# Designing a minibinder against a DUF192 protein

The target is a bacterial DUF192 domain-containing protein, and the sequence used here may represent just one domain of it.

Target sequence: MHTSILKKGDQILVTKVRIAKTFFERFSGLMGQKQITIEDVLVFPKCNSVHTFFMRISIDVIFVSAQGVVTQVFSNLNPWRLLLPQKKAAHCIEMPSDEASKMGISIGDSLSCEGVF

The starting design, a minibinder of 94 residues: MAFFFDFPDDELSSEELLEFIKAFAEVMKELVEKFGFSPDEIERALSGMFFELLNRGVSEEEAVESVNYVAKVLGISEERVERMIAEARRAYRQ

The two are predicted to dock like this:
């Protein structure tokens, strides 16, 4: 799986963030996992709608604009949910629950993911 | 799972909804084929979809049509879908 660096401004958040590129990677996401850590943070290029069907755990979901500006933060999104297309969202990031808060990610923040946004 | 749809407003037109539901149904079909999810698991996912559509402001009639469309693509019997919708309606109205 391809990897990149996820930053908030100059602050490195994840040194090897995973990028979901293949059809299977994009559809499966973090399905089936009973525990995830910062090593499991996953970026979905060109994504404004996600689902958590068949998930075993809650996750944080962050949407960013094409320029990397945070447009929505869904904290502790439970399994069996569908987020319909989010306005202004161009990319999505999935993280462990509460990780977005720990990283200080808020709507309006400027994030970057080398080679993606 | 990752979709991208350029819908200009928060409200979904009937055409935009159908476009999304058709794409969603094909994705769900692929997941079910690859992972072999049970009818009960699929119904739970469909119930979740029903609630999200209603919460987005989709009419109950269109939400039912959408659930029926996806269920048909996934091969869920009409009897199971009707029961699931009836239960979801009761839960939503409470």
């Amino acid at each position: 799986m391809h990897t990149s660096i996820l930053k908030k401004g100059d602050q490195i958040l994840v040194t090897k963030v995973r990028i979901a590129k293949t059809f299977f990677e994009r559809f499966s996401g973090l399905m089936g996992q009973k525990q995830i850590t910062i090593e499991d943070v996953l970026v979905f290029p060109k994504c404004n709608s996600v689902h958590t069907f068949f998930m075993r755990i809650s996750i944080d979901v962050i949407f960013v604009s094409a320029q990397g500006v945070v447009t929505q933060v869904f904290s502790n999104l439970n399994p069996w949910r569908l987020l319909l297309p989010q306005k202004k969202a161009a990319h999505c990031i999935e993280m462990p629950s509460d990780e977005a808060s720990k990283m200080g990610i808020s709507i309006g923040d400027s994030l970057s993911c080398e080679g993606v946004f | 799972m990752a979709f991208f749809f350029d819908f200009p407003d928060d409200e979904l037109s009937s055409e935009e909804l159908l476009e999304f539901i058709k794409a969603f149904a094909e994705v769900m079909k692929e997941l079910v084929e690859k992972f072999g999810f049970s009818p009960d698991e699929i119904e739970r996912a469909l119930s979740g979809m029903f609630f999200e559509l209603l919460n987005r402001g989709v009419s109950e009639e269109e939400a039912v049509e959408s659930v029926n469309y996806v269920a048909k693509v996934l091969g869920i019997s009409e009897e199971r879908v009707e029961r699931m919708i009836a239960e979801a309606r009761r839960a939503y109205r409470q």

The site on the target includes a helix bearing F23, F24 and F27, a stretch of loop and strand from K46 to F54, and a largely hydrophobic segment from W80 to K87. Every structure and binding effect described here is computed, and none is measured. Each variant is made from the best design so far, the incumbent, and compared with it.

## 1. Positions 30 and 31

In the binder's first helix, E30 rests against target F23 and L31 against target F27. What happens with E to I at position 30 and L to M at position 31?

Prediction: The variant comes out ahead and becomes the incumbent. Both new residues keep the same partners. Isoleucine probably suits an aromatic neighbour better than charged glutamate does, although the effects of the two mutations cannot be separated.

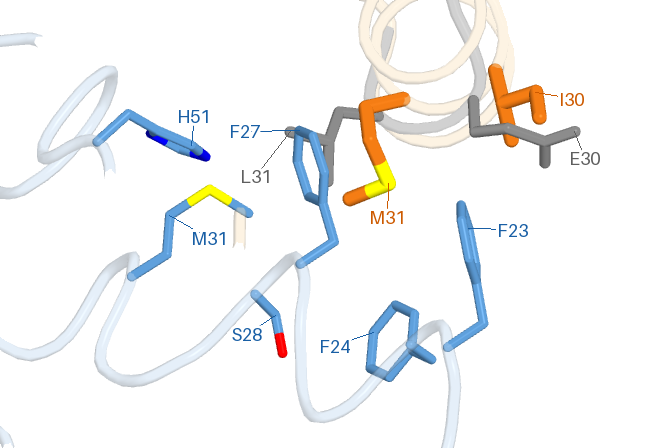
E to I at position 30 and L to M at position 31, with old side chains gray, new ones orange, and target residues, including F23 and F27, blue. Each close-up shows one of several predicted models, with close polar atoms joined by dashes; the text follows the consensus of the predictions, so the two can differ.

## 2. Positions 4, 39 and 49

Binder F4, in a loop, lies against target K46, C47, N48 and A90. In the binder's second helix, P39 has no lasting target contact and M49 meets target L82. How does the design fare with F to N at position 4, P to D at position 39 and M to L at position 49?

Prediction: The set is expected to hurt, so the incumbent stays. Binder N4 keeps only target K46, and binder L49 merely grazes target F53 and L82. Thinner packing at either position could be responsible.

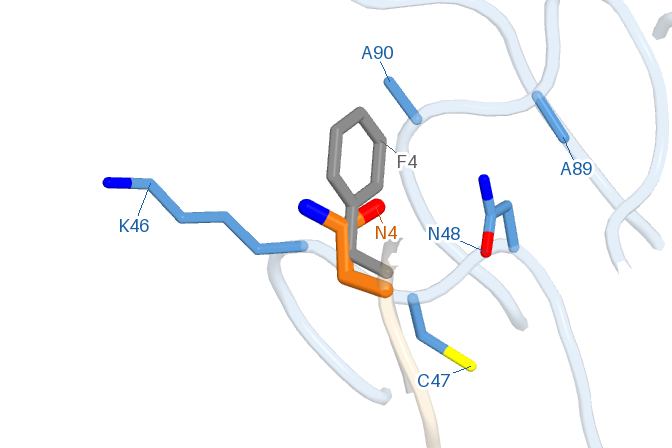
F to N at position 4, beside target K46, C47, N48 and A90.

## 3. Positions 1, 27 and 52

Binder M1, in a short strand, touches target F27 and H51 and hydrogen-bonds to them through its backbone. Binder V27 meets target F23 and F27, while binder E52 forms a salt bridge with target R81 and touches L82. What follows from M to V at position 1, V to N at position 27 and E to R at position 52?

Prediction: The combination is severely damaging in the model, which finds no reliable placement for the binder. A polar amide among aromatic rings, or an arginine facing target R81, could contribute.

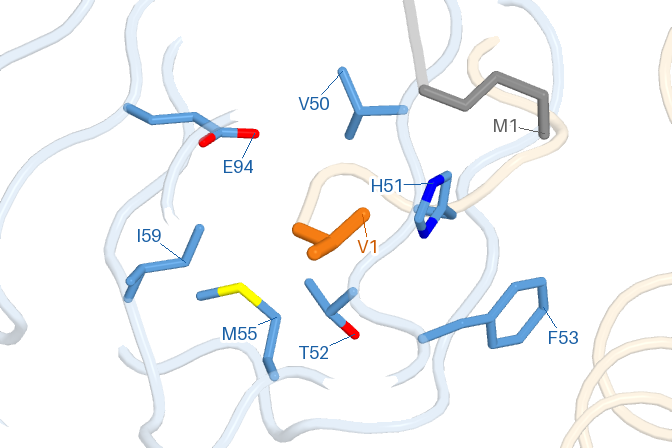
M to V at position 1, overlaid on the incumbent's pose near target H51 and E94.

## 4. Positions 3, 20 and 31

Binder F3 pairs its backbone with target N48 and S49. In the binder's first helix, F20 covers target L82, L84 and P85, and M31 touches target F27. What about F to I at position 3, F to N at position 20 and M to T at position 31?

Prediction: This variant is far inferior by the score, and its bound position is uncertain. Putting small polar residues against hydrophobic surfaces is a plausible cause, but no single mutation can be blamed.

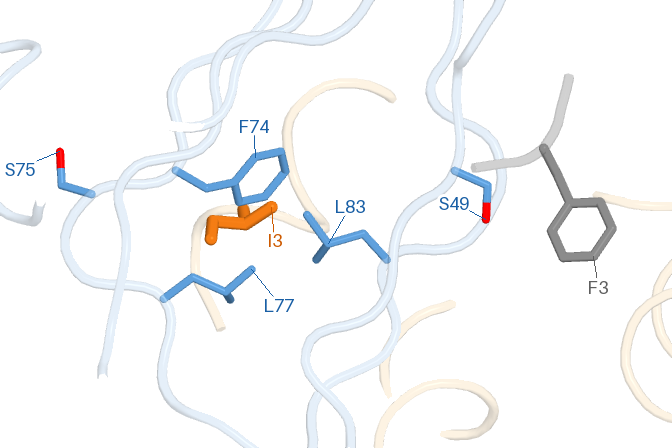
F to I at position 3, overlaid on the incumbent's pose with target S49, F74 and L83.

## 5. Positions 10 and 52

Binder D10, in a loop, brushes target K87, and binder E52 pairs with target R81 while touching L82. What do D to S at position 10 and E to F at position 52 do?

Prediction: They are expected to hurt greatly, and no dependable complex emerges. Both remove a negative charge near a positive target residue, and the new ring may also be too bulky for its place.

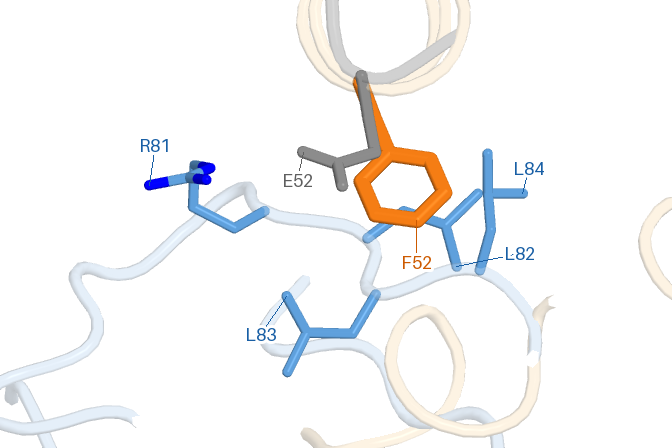
E to F at position 52, overlaid on the incumbent's pose by target R81 and L82.

## 6. Position 4

Binder F4 still contacts target K46, C47, N48 and A90. What does F to N at position 4 do alone?

Prediction: The variant comes out behind, and phenylalanine stays. Asparagine reaches only target K46, which suggests that the ring supplies useful packing in this incumbent.

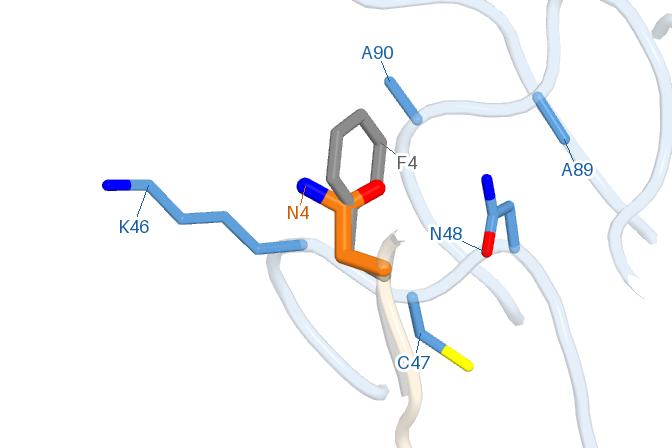
F to N at position 4, with target K46, C47, N48 and A90.

## 7. Positions 1, 31 and 52

Binder M1 engages target F27 and H51, binder M31 touches target F27, and binder E52 meets target R81 and L82. Where do M to G at position 1, M to F at position 31 and E to S at position 52 lead?

Prediction: The variant is far superior by the score, and all three mutations carry forward. The backbone of binder G1 hydrogen-bonds to the backbone of target H51 and to target E94. Binder F31 spreads across target F24, F27 and S28, while binder S52 trades the salt bridge for a hydrogen bond to the backbone of target L82.

Elsewhere, binder F24 gains target H51, and binder M28 and M49 gain target F53. Binder F35 loses target M31, and binder R56 its bond to target P85. Two smaller residues and a broader ring may let the whole binder settle more snugly, but the credit belongs to the set.

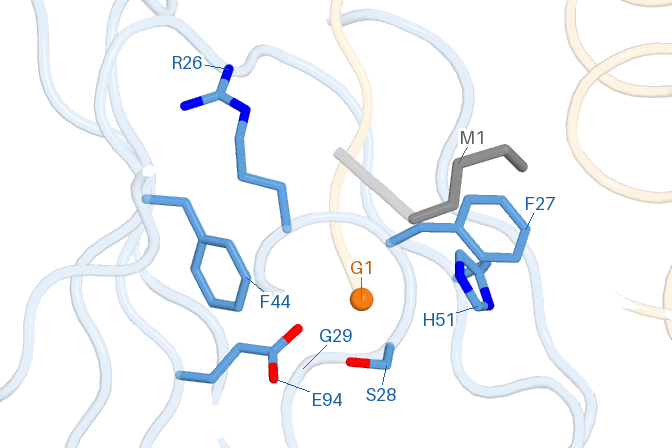
M to G at position 1, among target F27, H51 and E94.

## 8. Position 4

In the new incumbent, binder F4 touches target K46, C47 and N48. How does F to N at position 4 fare here?

Prediction: It is computed to be beneficial and joins the incumbent. Asparagine now contacts target C47 as well as K46, and the ring it replaces no longer reaches target A90, so there may be less to lose. The same mutation can have opposite effects in different backgrounds.

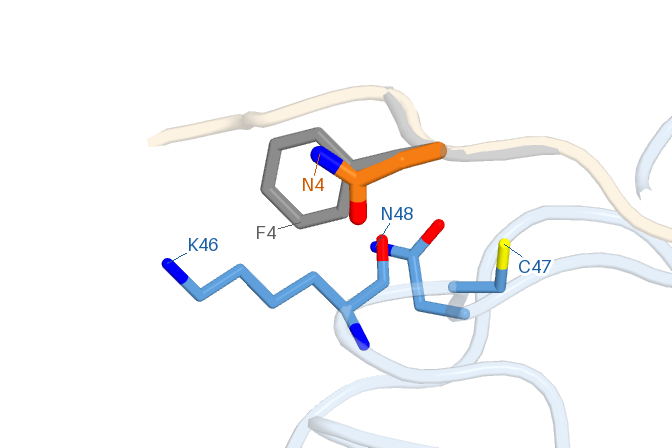
F to N at position 4, next to target K46, C47 and N48.

## 9. Position 3

Binder F3 makes backbone hydrogen bonds with target N48 and S49. What is the effect of F to L at position 3?

Prediction: The mutation is strongly deleterious in the model. Leucine touches target F27, S49 and H51 and keeps the bond to S49, but the bond to N48 disappears. Binder N4, L17 and F24 also lose contacts. The side chain here probably influences how the strand sits, and with it the rest of the binder.

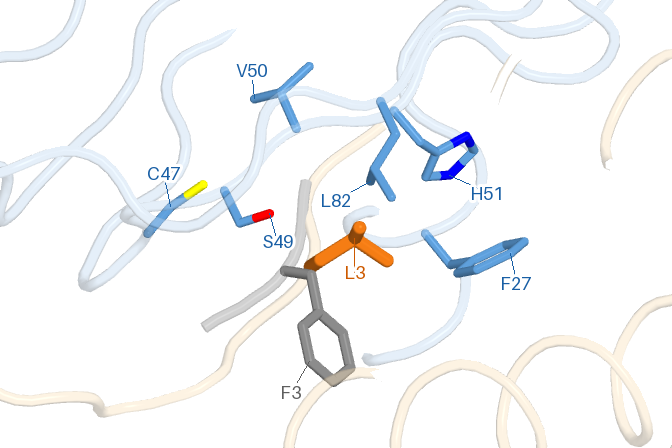
F to L at position 3, near target F27, S49 and H51.

## 10. Positions 1, 10 and 37

Binder G1 bonds to target H51 and E94, while the binder's loop residues D10 and F37 touch target K87 and F54, respectively. What comes of G to Q at position 1, D to Q at position 10 and F to D at position 37?

Prediction: The variant falls far behind, with no trustworthy binding arrangement. Glutamine may crowd the strand's tip, and aspartate is probably a poor partner for an aromatic ring.

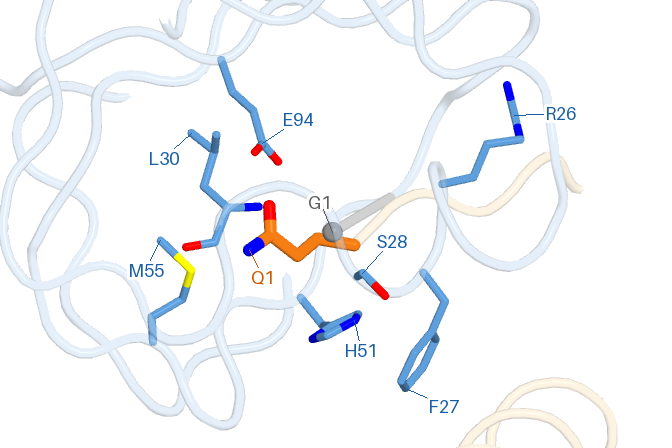
G to Q at position 1, with target F27, H51 and E94.

## 11. Positions 3, 4 and 51

Binder F3 pairs with target N48 and S49, binder N4 touches target K46 and C47, and binder F51 leans on target R81. What happens with F to N at position 3, N to A at position 4 and F to W at position 51?

Prediction: Together they are expected to hurt badly. Tryptophan keeps target R81, but asparagine loses the bond to target N48, and alanine only skims target R26 and K46. Binder F5 also loses target P85. As with leucine at position 3, disturbed strand pairing may contribute.

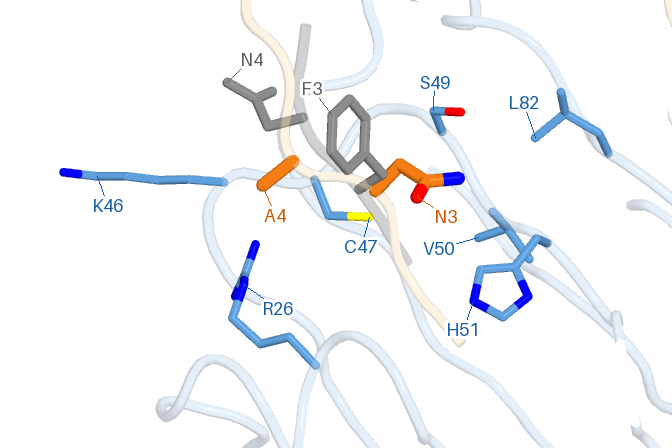
F to N at position 3 and N to A at position 4, beside target K46, C47 and S49.

## 12. Position 4

Binder N4 sits against target K46 and C47. What does the similarly sized substitution N to D at position 4 bring?

Prediction: By the score it is far inferior. Aspartate makes only glancing contact with target R26 and K46. Despite some gains elsewhere, binder L17 loses target L84, and binder F24 loses target F27 and H51. Nearby positive charges do not guarantee a salt bridge, and the cost of partly burying a carboxylate may go unpaid.

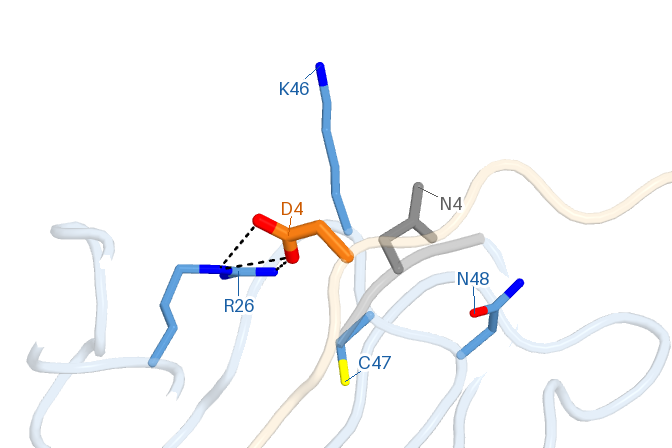
N to D at position 4, near target R26, K46 and C47.

## 13. Positions 3, 48 and 51

Binder F3 bonds to target N48 and S49. In the second helix, binder G48 lightly touches target F53, W80 and R81, and binder F51 meets target R81. How about F to T at position 3, G to I at position 48 and F to E at position 51?

Prediction: The set is computed to be highly damaging, leaving the binder's placement unresolved. Isoleucine may not fit where glycine approaches the target, and two aromatic residues are lost at the same time.

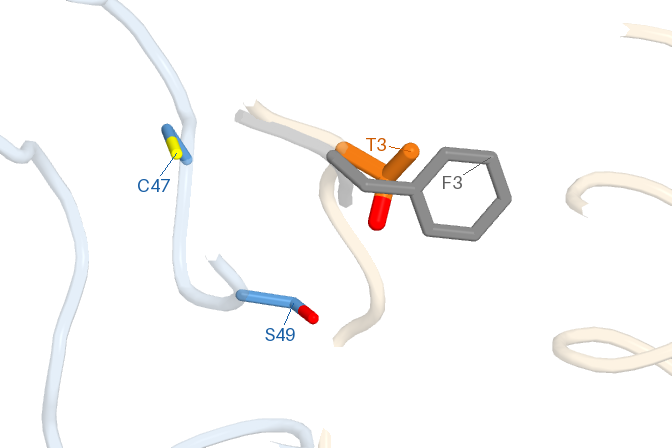
F to T at position 3, overlaid on the incumbent's pose beside target C47 and S49.

## 14. Position 41

Binder E41, in the second helix, lies against target F54. What results from E to D at position 41?

Prediction: The mutation is about neutral by the score and is not carried forward. Aspartate keeps target F54 and adds W80, so an extra contact need not mean an improvement.

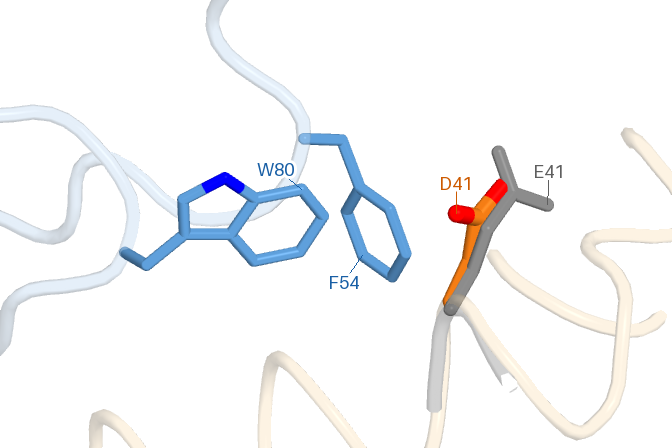
E to D at position 41, with target F54 and W80.

## 15. Positions 7 and 31

Binder F7, in a loop, rests on target P85, and binder F31 contacts target F24, F27, S28 and M31. What do F to L at position 7 and F to E at position 31 do?

Prediction: The variant comes out far behind, and the model cannot place it with confidence. A charge against the target's aromatic helix seems the likelier cause, though the smaller residue at position 7 may share the blame.

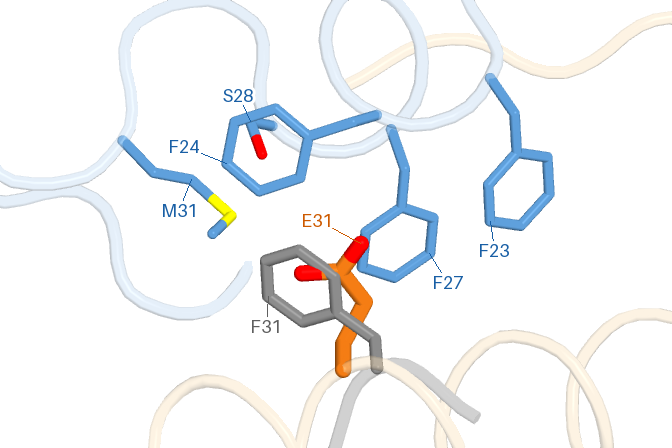
F to E at position 31, facing target F24, F27, S28 and M31.

## 16. Positions 11, 24 and 37

Binder E11, in a loop, has no regular target partner. Binder F24 reaches from the first helix to target F27, H51, F53 and L82, and binder F37 meets target F54. What follows from E to N at position 11, F to L at position 24 and F to I at position 37?

Prediction: The combination is expected to be strongly deleterious. Asparagine still has no steady partner and isoleucine keeps target F54, but leucine scarcely reaches target F53 and L82. Binder N4, L17 and M28 lose contacts too, although binder F3 gains some. Leucine may be too small to bridge the surfaces that the ring joins.

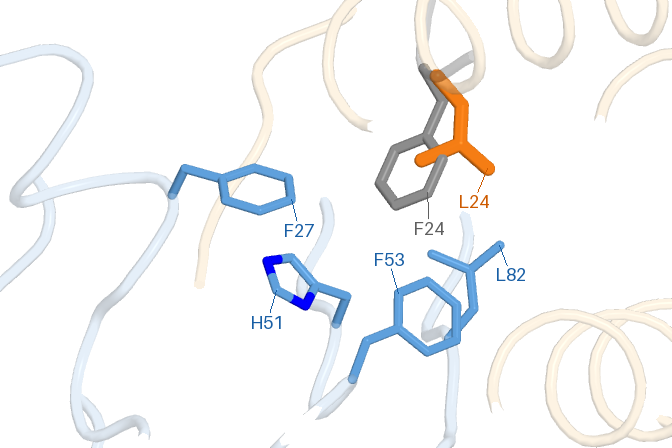
F to L at position 24, among target F27, H51, F53 and L82.

## 17. Position 56

Binder R56, in the second helix, lies against target L84. What is the effect of R to Q at position 56?

Prediction: The mutation is expected to help, and it is kept. Glutamine hydrogen-bonds to the backbone of target L82 and L84 and nestles against L83 and L84. Its amide can both donate and accept hydrogen bonds, which probably suits this exposed backbone better than arginine's donor-only side chain.

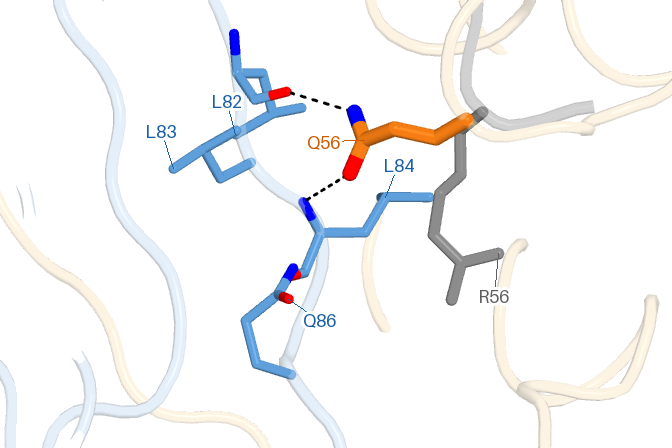
R to Q at position 56, alongside target L82, L83 and L84.

## The final design

The best design overall is variant 17: GAFNFDFPDDELSSEELLEFIKAFAEVMKIFVEKFGFSPDEIERALSGMFFSLLNQGVSEEEAVESVNYVAKVLGISEERVERMIAEARRAYRQ

It comes out far ahead of the start in the prediction, with a confidently modelled interface. It carries M to G at position 1, F to N at position 4, E to I at position 30, L to F at position 31, E to S at position 52 and R to Q at position 56.

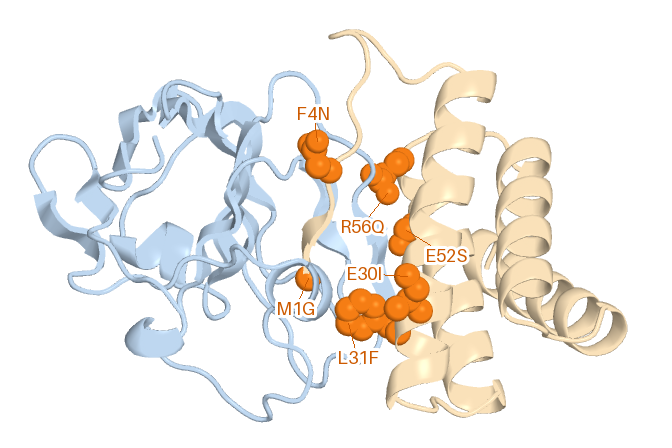
The final complex, with the target pale blue, the binder pale orange and side chains that differ from the start as orange spheres.

## What does this target want from a binder?

The predictions favor a short binder strand whose backbone bonds to target R26, N48, S49 and H51. They favor glycine at position 1, as part of a set of mutations, and phenylalanine at position 3. Asparagine is preferred at position 4, but only once binder G1, F31 and S52 are present.

They also favor a broad hydrophobic face. Binder F20 and F24 cover the region around target L82, binder I30 and F31 meet the target's aromatic helix, and binder F37 rests on target F54. The evidence for these positions comes from combined mutations. Along the backbone of target L82 to L84, the preference is for neutral hydrogen-bonding side chains, serine at position 52 and, most clearly, glutamine at position 56.

The predictions argue against replacing binder F3, even with leucine, and against aspartate at position 4. More tentatively, they discourage shrinking binder F24, adding bulk at positions 1, 48 or 52, and putting polar or charged residues at positions 20, 27, 31 or 37.